Student: Which surface of the target does this nanobody cover? The target is an antitoxin SocA-like Panacea domain-containing protein from Pseudomonadota.

Target sequence: MLEHNNHGLINHQREKLINVMVYFAQNTQKCGKVKLFKLMYFLDFEHYKQIGRCVTGLNYYAWPMGPVPVDLYAEFDVPAPDMLNCVQFKPIPIKNGLMLFIQPIAEFDNRYFSKRELRLMADLATQYFETSAEEIIEASHLEHQPWQRVYIQEGKKQQLIPYEYVLTSGEKEVISELSQAHQEGEFFMIPGTLLVYDNFRFSDGTKGKKI

Starting nanobody: QVQLQESGGGLVQPGSSLRLSCAASGFTFEDQFMHWVRQAPGKGPEWVSIISPNGSATNYATSVKGRFSISRDNPSKTLYLQMNSLRPEDSAVYYCARNGGFLPNKTFLERLMDYRGQGTQVTVSS

Folding the sequences together gives this model.
Amino acid sequence: MLEHNNHGLINHQREKLINVMVYFAQNTQKCGKVKLFKLMYFLDFEHYKQIGRCVTGLNYYAWPMGPVPVDLYAEFDVPAPDMLNCVQFKPIPIKNGLMLFIQPIAEFDNRYFSKRELRLMADLATQYFETSAEEIIEASHLEHQPWQRVYIQEGKKQQLIPYEYVLTSGEKEVISELSQAHQEGEFFMIPGTLLVYDNFRFSDGTKGKKI
Amino acid sequence: QVQLQESGGGLVQPGSSLRLSCAASGFTFEDQFMHWVRQAPGKGPEWVSIISPNGSATNYATSVKGRFSISRDNPSKTLYLQMNSLRPEDSAVYYCARNGGFLPNKTFLERLMDYRGQGTQVTVSS
């Protein structure tokens, strides 16, 4: 049962989370637990970089094998019925043990997603289509990645990876303003461009256009 | 009435180029991931390339990366594969395929082979 708050907005965060899992499982090859978690990390952090908001609402932690959404990881032990209605978890033998494969059993429901979110998911699914778990772990370890900053540079193993670590100094100022305006309900889309707040600037300092 | 029709194959020498085309009808082409898959005689199918629905992202099997280029023209509902620096091991029947829907009892390649066209033969020999 969806809970409506008195502010007139419905939070579909759970439906978005499950459908992101369905999307990546459906649209990438060999999508196991590890690959799924890295794809979700890339999605959430890139979306945050662009407009100051993640997609799934997950928190990611700097584990040795890359970023892990620990709350989702813990749920995989005893998944809730709404998740099990949409995906199955299948152990598959690999060279060094078993991989937990994510198999979609429901059709992706795009109703919960903006055009930006859909484009990001499609681009990530295409970019990492045949990528192995080892390769996508390496991608999450690259020098510019927030994981690398937390785990390697700061030595904060198994600690939260702050979303703002994806930003440069100039981007932090712009994204903070955008995130505040979004929470206030003043955000809207322009065809072909991101509609921005009156005082919004892109990371290069250029002012956003308004319809 | 989903239809995919490949063309542009032929017999060429090593190092040559070919451009394959795939005409699509009977579905919303611009909403689908599109793929190229190939199958050599006596071998199983091999995934070759993928392109995102709006064409903004592409990817390739390592065996063809740097030599092959996938593209699409959504208004004409046509998928392309530009194949450069062809090698004898590229000889195969080439199929375009749309990304299949969710089918819990099938692997990814099985789904692609269920949603492919008739194929076009590419033969690379000296």

Tutor: It covers two helical stretches and the neighbouring loops and strands. Everything said here about structures and binding outcomes is computed, not measured.

Student: In the first trial, the binder's Ala57, which rests against the target's Asp123 and Thr126, becomes histidine. Is complex formation favoured or disfavoured by A57H?

Tutor: Strongly disfavoured, in the prediction, so the start remains the running best. No reliable binding arrangement emerges. There is probably too little room for a ring against this helix.

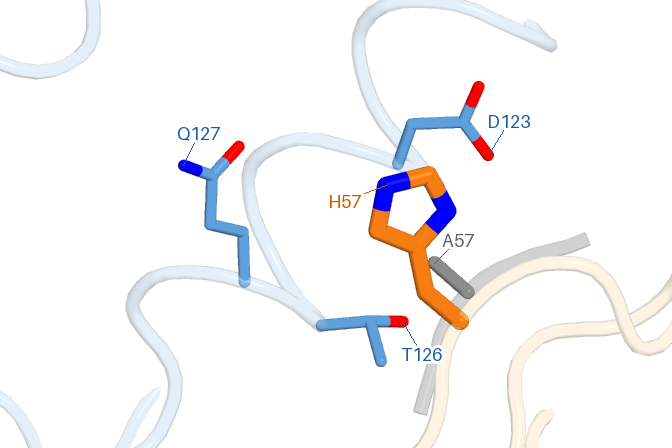
A57H near target Asp123, Thr126 and Gln127, with the old side chain gray, the new one orange and target residues blue. In every panel, a dashed line is a polar contact in that particular model; the discussion ignores those that don't recur across predictions.

Student: Binder Phe33 lies against target Tyr23, Asn27, Ala122 and Ala125. After F33T, does the binder attach better?

Tutor: Yes, it is predicted to, and this becomes the running best. Thr33 only grazes target Tyr23, Ala122 and Thr126, but binder Ile50 now meets target Thr126, and binder Ser52 hydrogen-bonds to target Asp123. Removing the ring may let CDR2, the second binding loop, settle onto the helix.

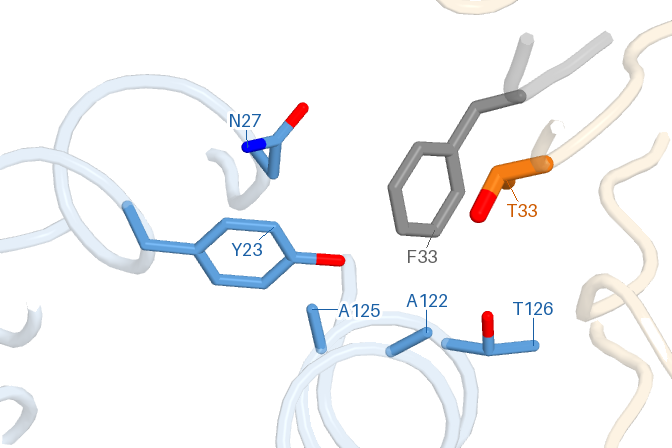
F33T with target Tyr23, Asn27, Ala122, Ala125 and Thr126.

Student: Binder Phe108 leans on target Phe129. Is F108N a gain-of-affinity mutation?

Tutor: No, it reduces predicted affinity, so Phe108 stays. Asn108 hydrogen-bonds to the backbone of target Thr28, while binder Asn59 loses its bond to the backbone of target Thr126. A polar amide seems a poor replacement for nonpolar contact with Phe129.

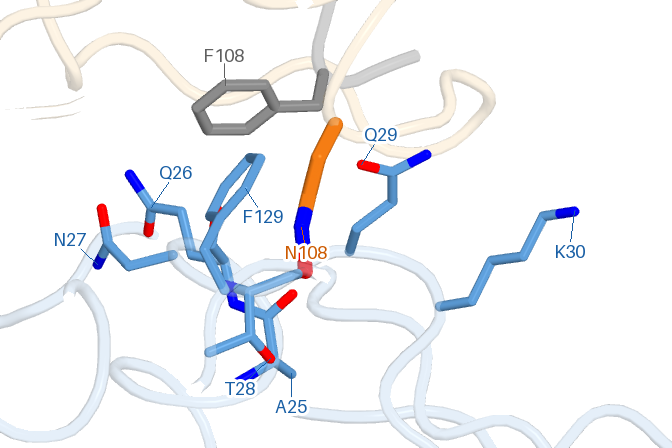
F108N with target Asn27, Thr28, Gln29 and Phe129.

Student: Binder Ser56 hydrogen-bonds to target Asp123, and binder Gly100 and Gly101 brush target Gln26. Does S56N+G100Y+G101H make a better or a worse binder?

Tutor: A far worse one, as modelled, and none of the three is kept. The binder cannot be placed with confidence. Added bulk or a disturbed bond to Asp123 could be responsible, but the mutations cannot be judged separately.

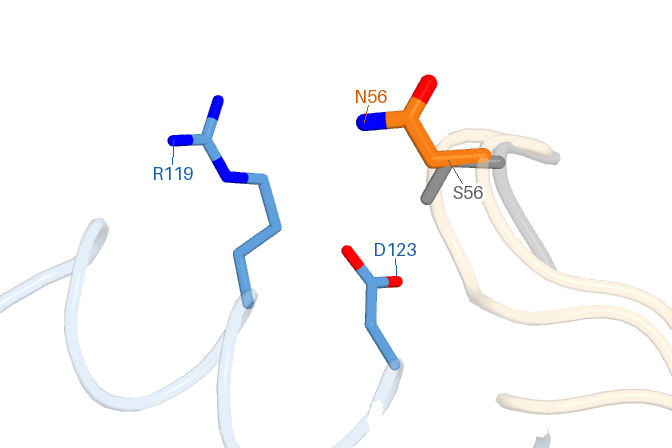
S56N with target Arg119 and Asp123.

Student: Binder Asn54 makes only glancing contact with target Arg119 and Asp123. Does N54S favour complex formation?

Tutor: It does in the prediction, and Ser54 joins the running best. It touches the same residues just as lightly, so the contacts do not explain the gain.

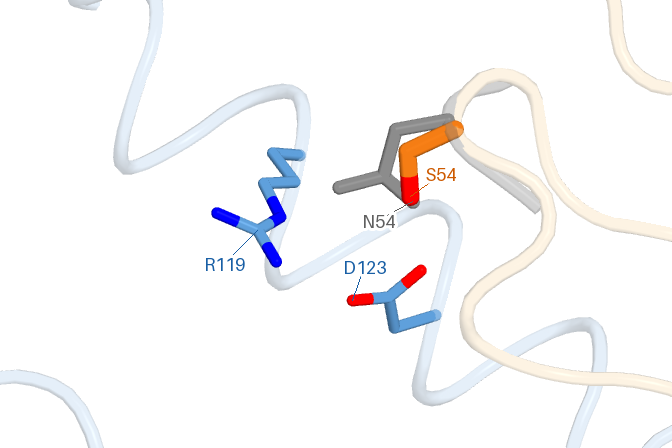
N54S with target Arg119 and Asp123.

Student: Back to binder Phe108, against target Phe129. Does the binder attach better after F108I?

Tutor: Yes, modelled attachment improves, and the mutation is carried forward. Ile108 nestles against target Asn27, Thr28, Gln29 and Phe129, and binder Arg111 gains a hydrogen bond to Asn27. A compact, branched side chain probably fits here better than a flat ring while preserving nonpolar contact.

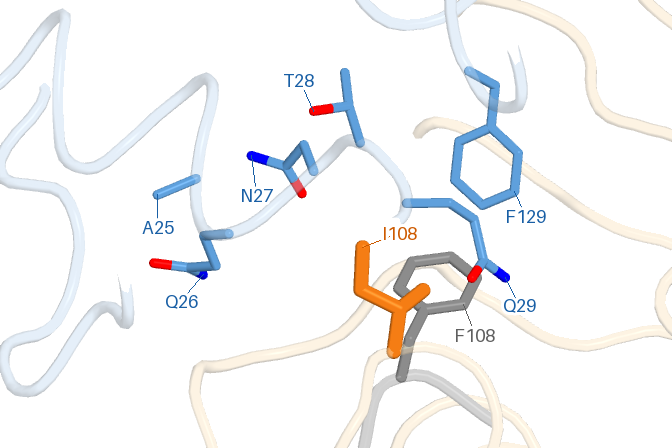
F108I with target Asn27, Thr28, Gln29 and Phe129.

Student: In the binder's CDR3 loop, Gly100 and Leu103 have no consistent target contact, while Phe102 covers target Gln26, Pro104, Ile105, Ala106 and Glu107. Does G100R+F102V+L103V bring a gain of affinity?

Tutor: Yes, predicted affinity improves, and all three enter the running best. Arg100 skims Gln26, Val102 keeps the ring's partners except Gln26, and Val103 has no steady partner. Binder Asn99 now hydrogen-bonds to the backbone of target Gln26, and the backbone of binder Gly101 also bonds to that residue, though binder Arg111 loses its bond to target Asn27. The loop may sit more snugly, but no single mutation can take the credit.

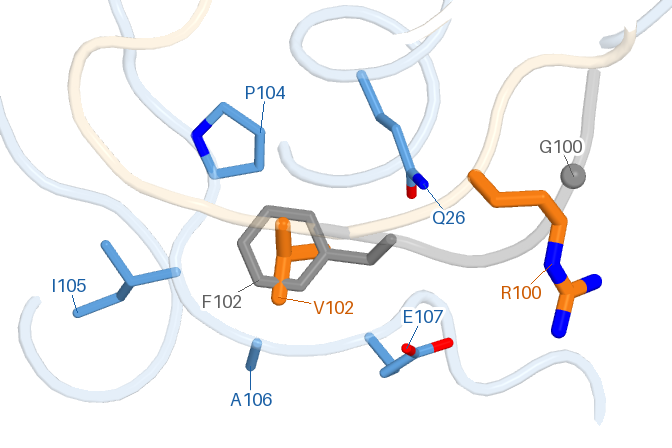
F102V and G100R with target Gln26 and Pro104 through Glu107.

Student: Binder Ile108 now sits against target Asn27, Gln29 and Phe129. Does restoring the ring with I108F give a better or a worse binder?

Tutor: A worse binder is predicted, so Ile108 stays. Phe108 touches the same residues, but binder Gly101 loses its backbone bond to target Gln26. Binder Val102 leaves target Ala106 and gains a backbone hydrogen bond to target Glu107. The larger ring may nudge the rest of CDR3 out of place.

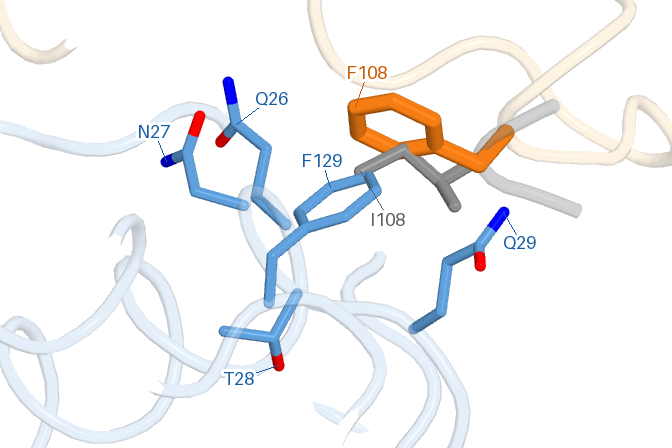
I108F with target Gln26 through Gln29 and Phe129.

Student: Binder Gly101 hydrogen-bonds through its backbone to target Gln26. Is complex formation favoured or disfavoured by G101A?

Tutor: Disfavoured, as computed, and glycine is retained. Ala101 lacks that bond and only grazes target Glu107, although the backbone of binder Val102 gains a bond to Glu107. The loop may need glycine's small size or backbone freedom to reach Gln26.

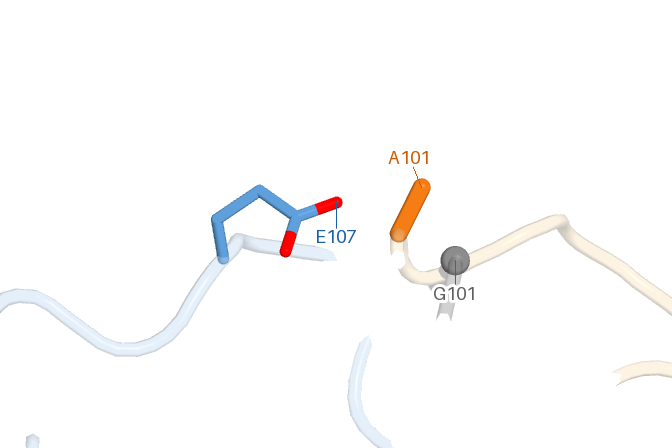
G101A with target Glu107.

Student: Besides that bond from Gly101, binder Pro104 rests on target Ile105, and binder Ile108 on target Asn27, Gln29 and Phe129. After G101P+P104R+I108V, does the binder attach better?

Tutor: No, it is expected to attach far less well, and the running best stands. The binder shifts on the target: Pro101 contacts Gln26 without the bond, Arg104 finds no steady partner, and Val108 just reaches target Gln103. Binder Asn99 loses its bond to Gln26, and binder Val102 leaves target Ile105 and Ala106. Proline's lack of a backbone NH may contribute, but this trial isolates no cause.

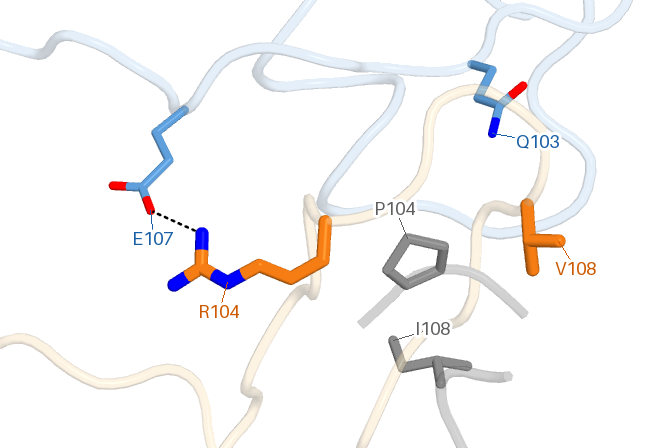
I108V and P104R with target Gln103 and Glu107, the old binder laid onto the new pose.

Student: Binder Ser52 hydrogen-bonds to target Asp123 and lies against target Thr126. Is S52G a gain-of-affinity mutation?

Tutor: No, predicted affinity falls sharply, so Ser52 stays. Gly52 hardly reaches Thr126, and binder Ser56 also loses its bond to Asp123, although binder Ser54 now rests on target Arg119. The Ser52 hydroxyl probably organises the loop around the aspartate's carboxylate.

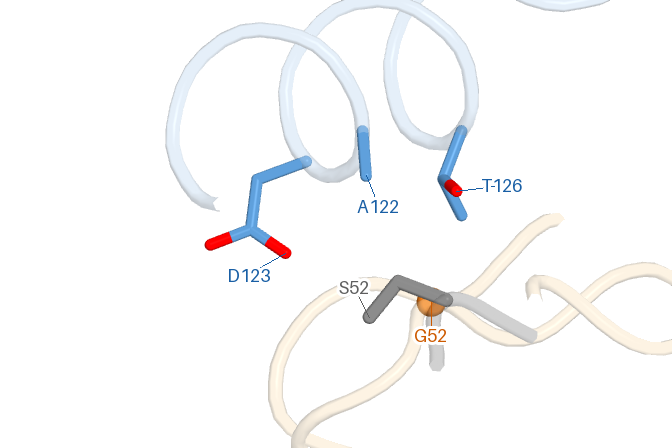
S52G with target Ala122, Asp123 and Thr126.

Student: Binder Asn59 hydrogen-bonds to the backbone of target Thr126 and Gln127. Does N59H make the binder better or worse?

Tutor: Much worse, by prediction, and Asn59 is kept. His59 lies against Thr126 without those bonds. Histidine can form hydrogen bonds, but its ring presumably cannot match the amide's geometry here.

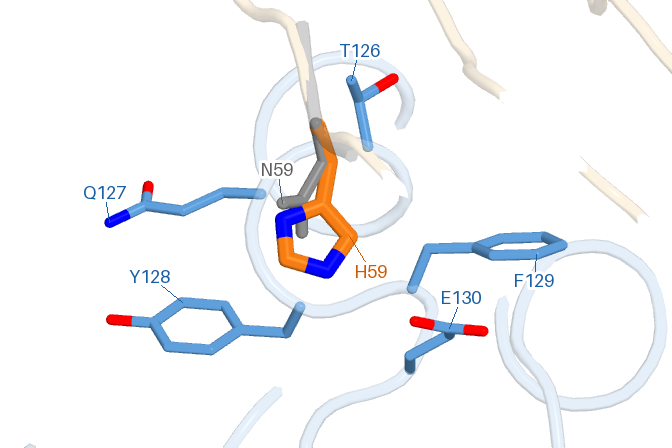
N59H with target Thr126 through Glu130.

Student: Binder Pro104 contacts target Ile105. Is complex formation favoured or disfavoured by P104R alone?

Tutor: It is predicted to be strongly disfavoured, so proline stays. The placement is too uncertain to describe new contacts. Proline may hold the loop's shape and suit nonpolar Ile105 in a way that flexible, charged arginine cannot. This mutation could also have contributed to the earlier loss with G101P+P104R+I108V.

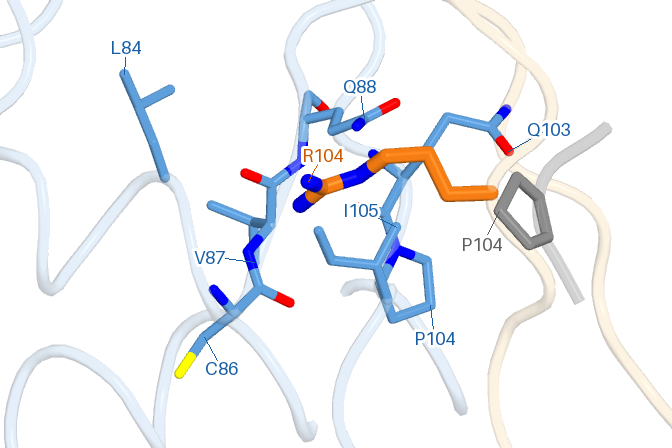
P104R laid onto the earlier design's pose, with target Val87, Gln88 and Gln103 through Ile105.

Student: Binder Arg111 now hydrogen-bonds to the backbone of target Gln26. Does the binder attach better after R111Y?

Tutor: No, modelled attachment is far poorer, and Arg111 remains. No dependable complex emerges. A stiff aromatic side chain probably cannot reach that backbone as arginine's long, flexible hydrogen-bond donor does.

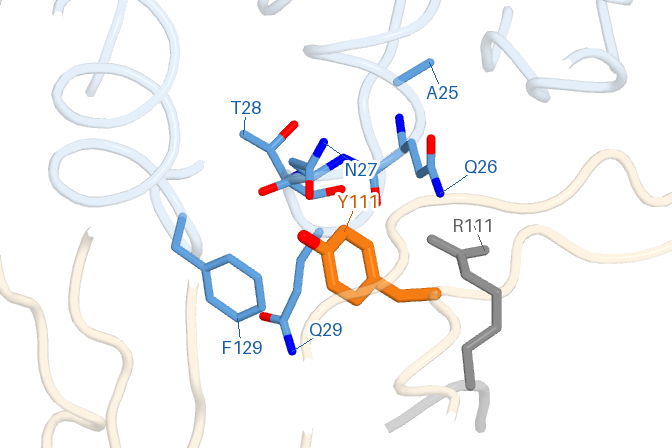
R111Y laid onto the earlier design's pose, with target Ala25 through Gln29 and Phe129.

Student: Binder Val102 lies along target Pro104, Ile105, Ala106 and Glu107. Is V102P a gain-of-affinity mutation?

Tutor: No, predicted affinity is about unchanged, so the running best keeps valine. Pro102 covers the same stretch, suggesting that either compact nonpolar residue fits. Binder Gly101 loses its bond to target Gln26, and binder Ser52 its contact with target Thr126; the contacts do not explain why this costs so little.

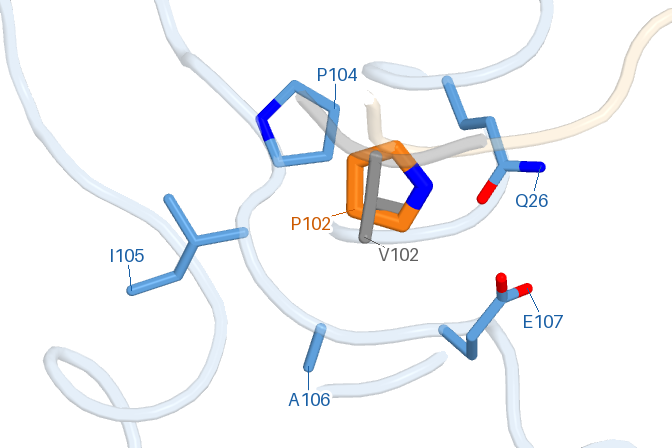
V102P with target Gln26 and Pro104 through Glu107.

Student: Which design comes out best overall?

Tutor: The one carrying F33T+N54S+G100R+F102V+L103V+F108I. It is predicted to bind far better than the start, and its interface is modelled with confidence.

Its sequence: QVQLQESGGGLVQPGSSLRLSCAASGFTFEDQTMHWVRQAPGKGPEWVSIISPSGSATNYATSVKGRFSISRDNPSKTLYLQMNSLRPEDSAVYYCARNRGVVPNKTILERLMDYRGQGTQVTVSS

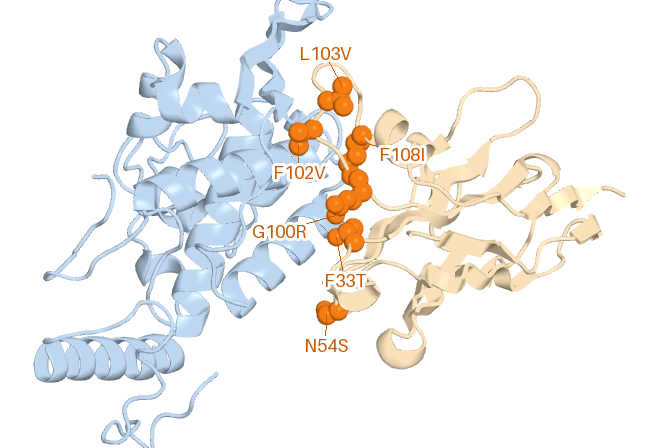
The whole final complex, with the target pale blue, the binder pale orange and side chains that differ from the start as orange spheres.

Student: What does this target want from a binder?

Tutor: Around target Asp123, Thr126 and Gln127, the predictions favour small side chains and well-placed hydrogen bonds: the hydroxyls of binder Ser52 and Ser56, the amide of Asn59, and a compact Ala57. Nearby, at binder position 33, they prefer threonine to phenylalanine. Target Phe129 is covered by binder His35, Trp47, Ile50 and Ile108, with isoleucine favoured over phenylalanine or asparagine at 108.

Around target Gln26, they favour a CDR3 with Asn99, Gly101 and Arg111 supplying hydrogen bonds. Against target Ile105 and its neighbours, they favour valine or proline at binder position 102 and proline at 104. They argue against rings at binder positions 57, 59 and 111, removing the hydroxyl at 52, adding even a methyl at 101, and placing arginine at 104.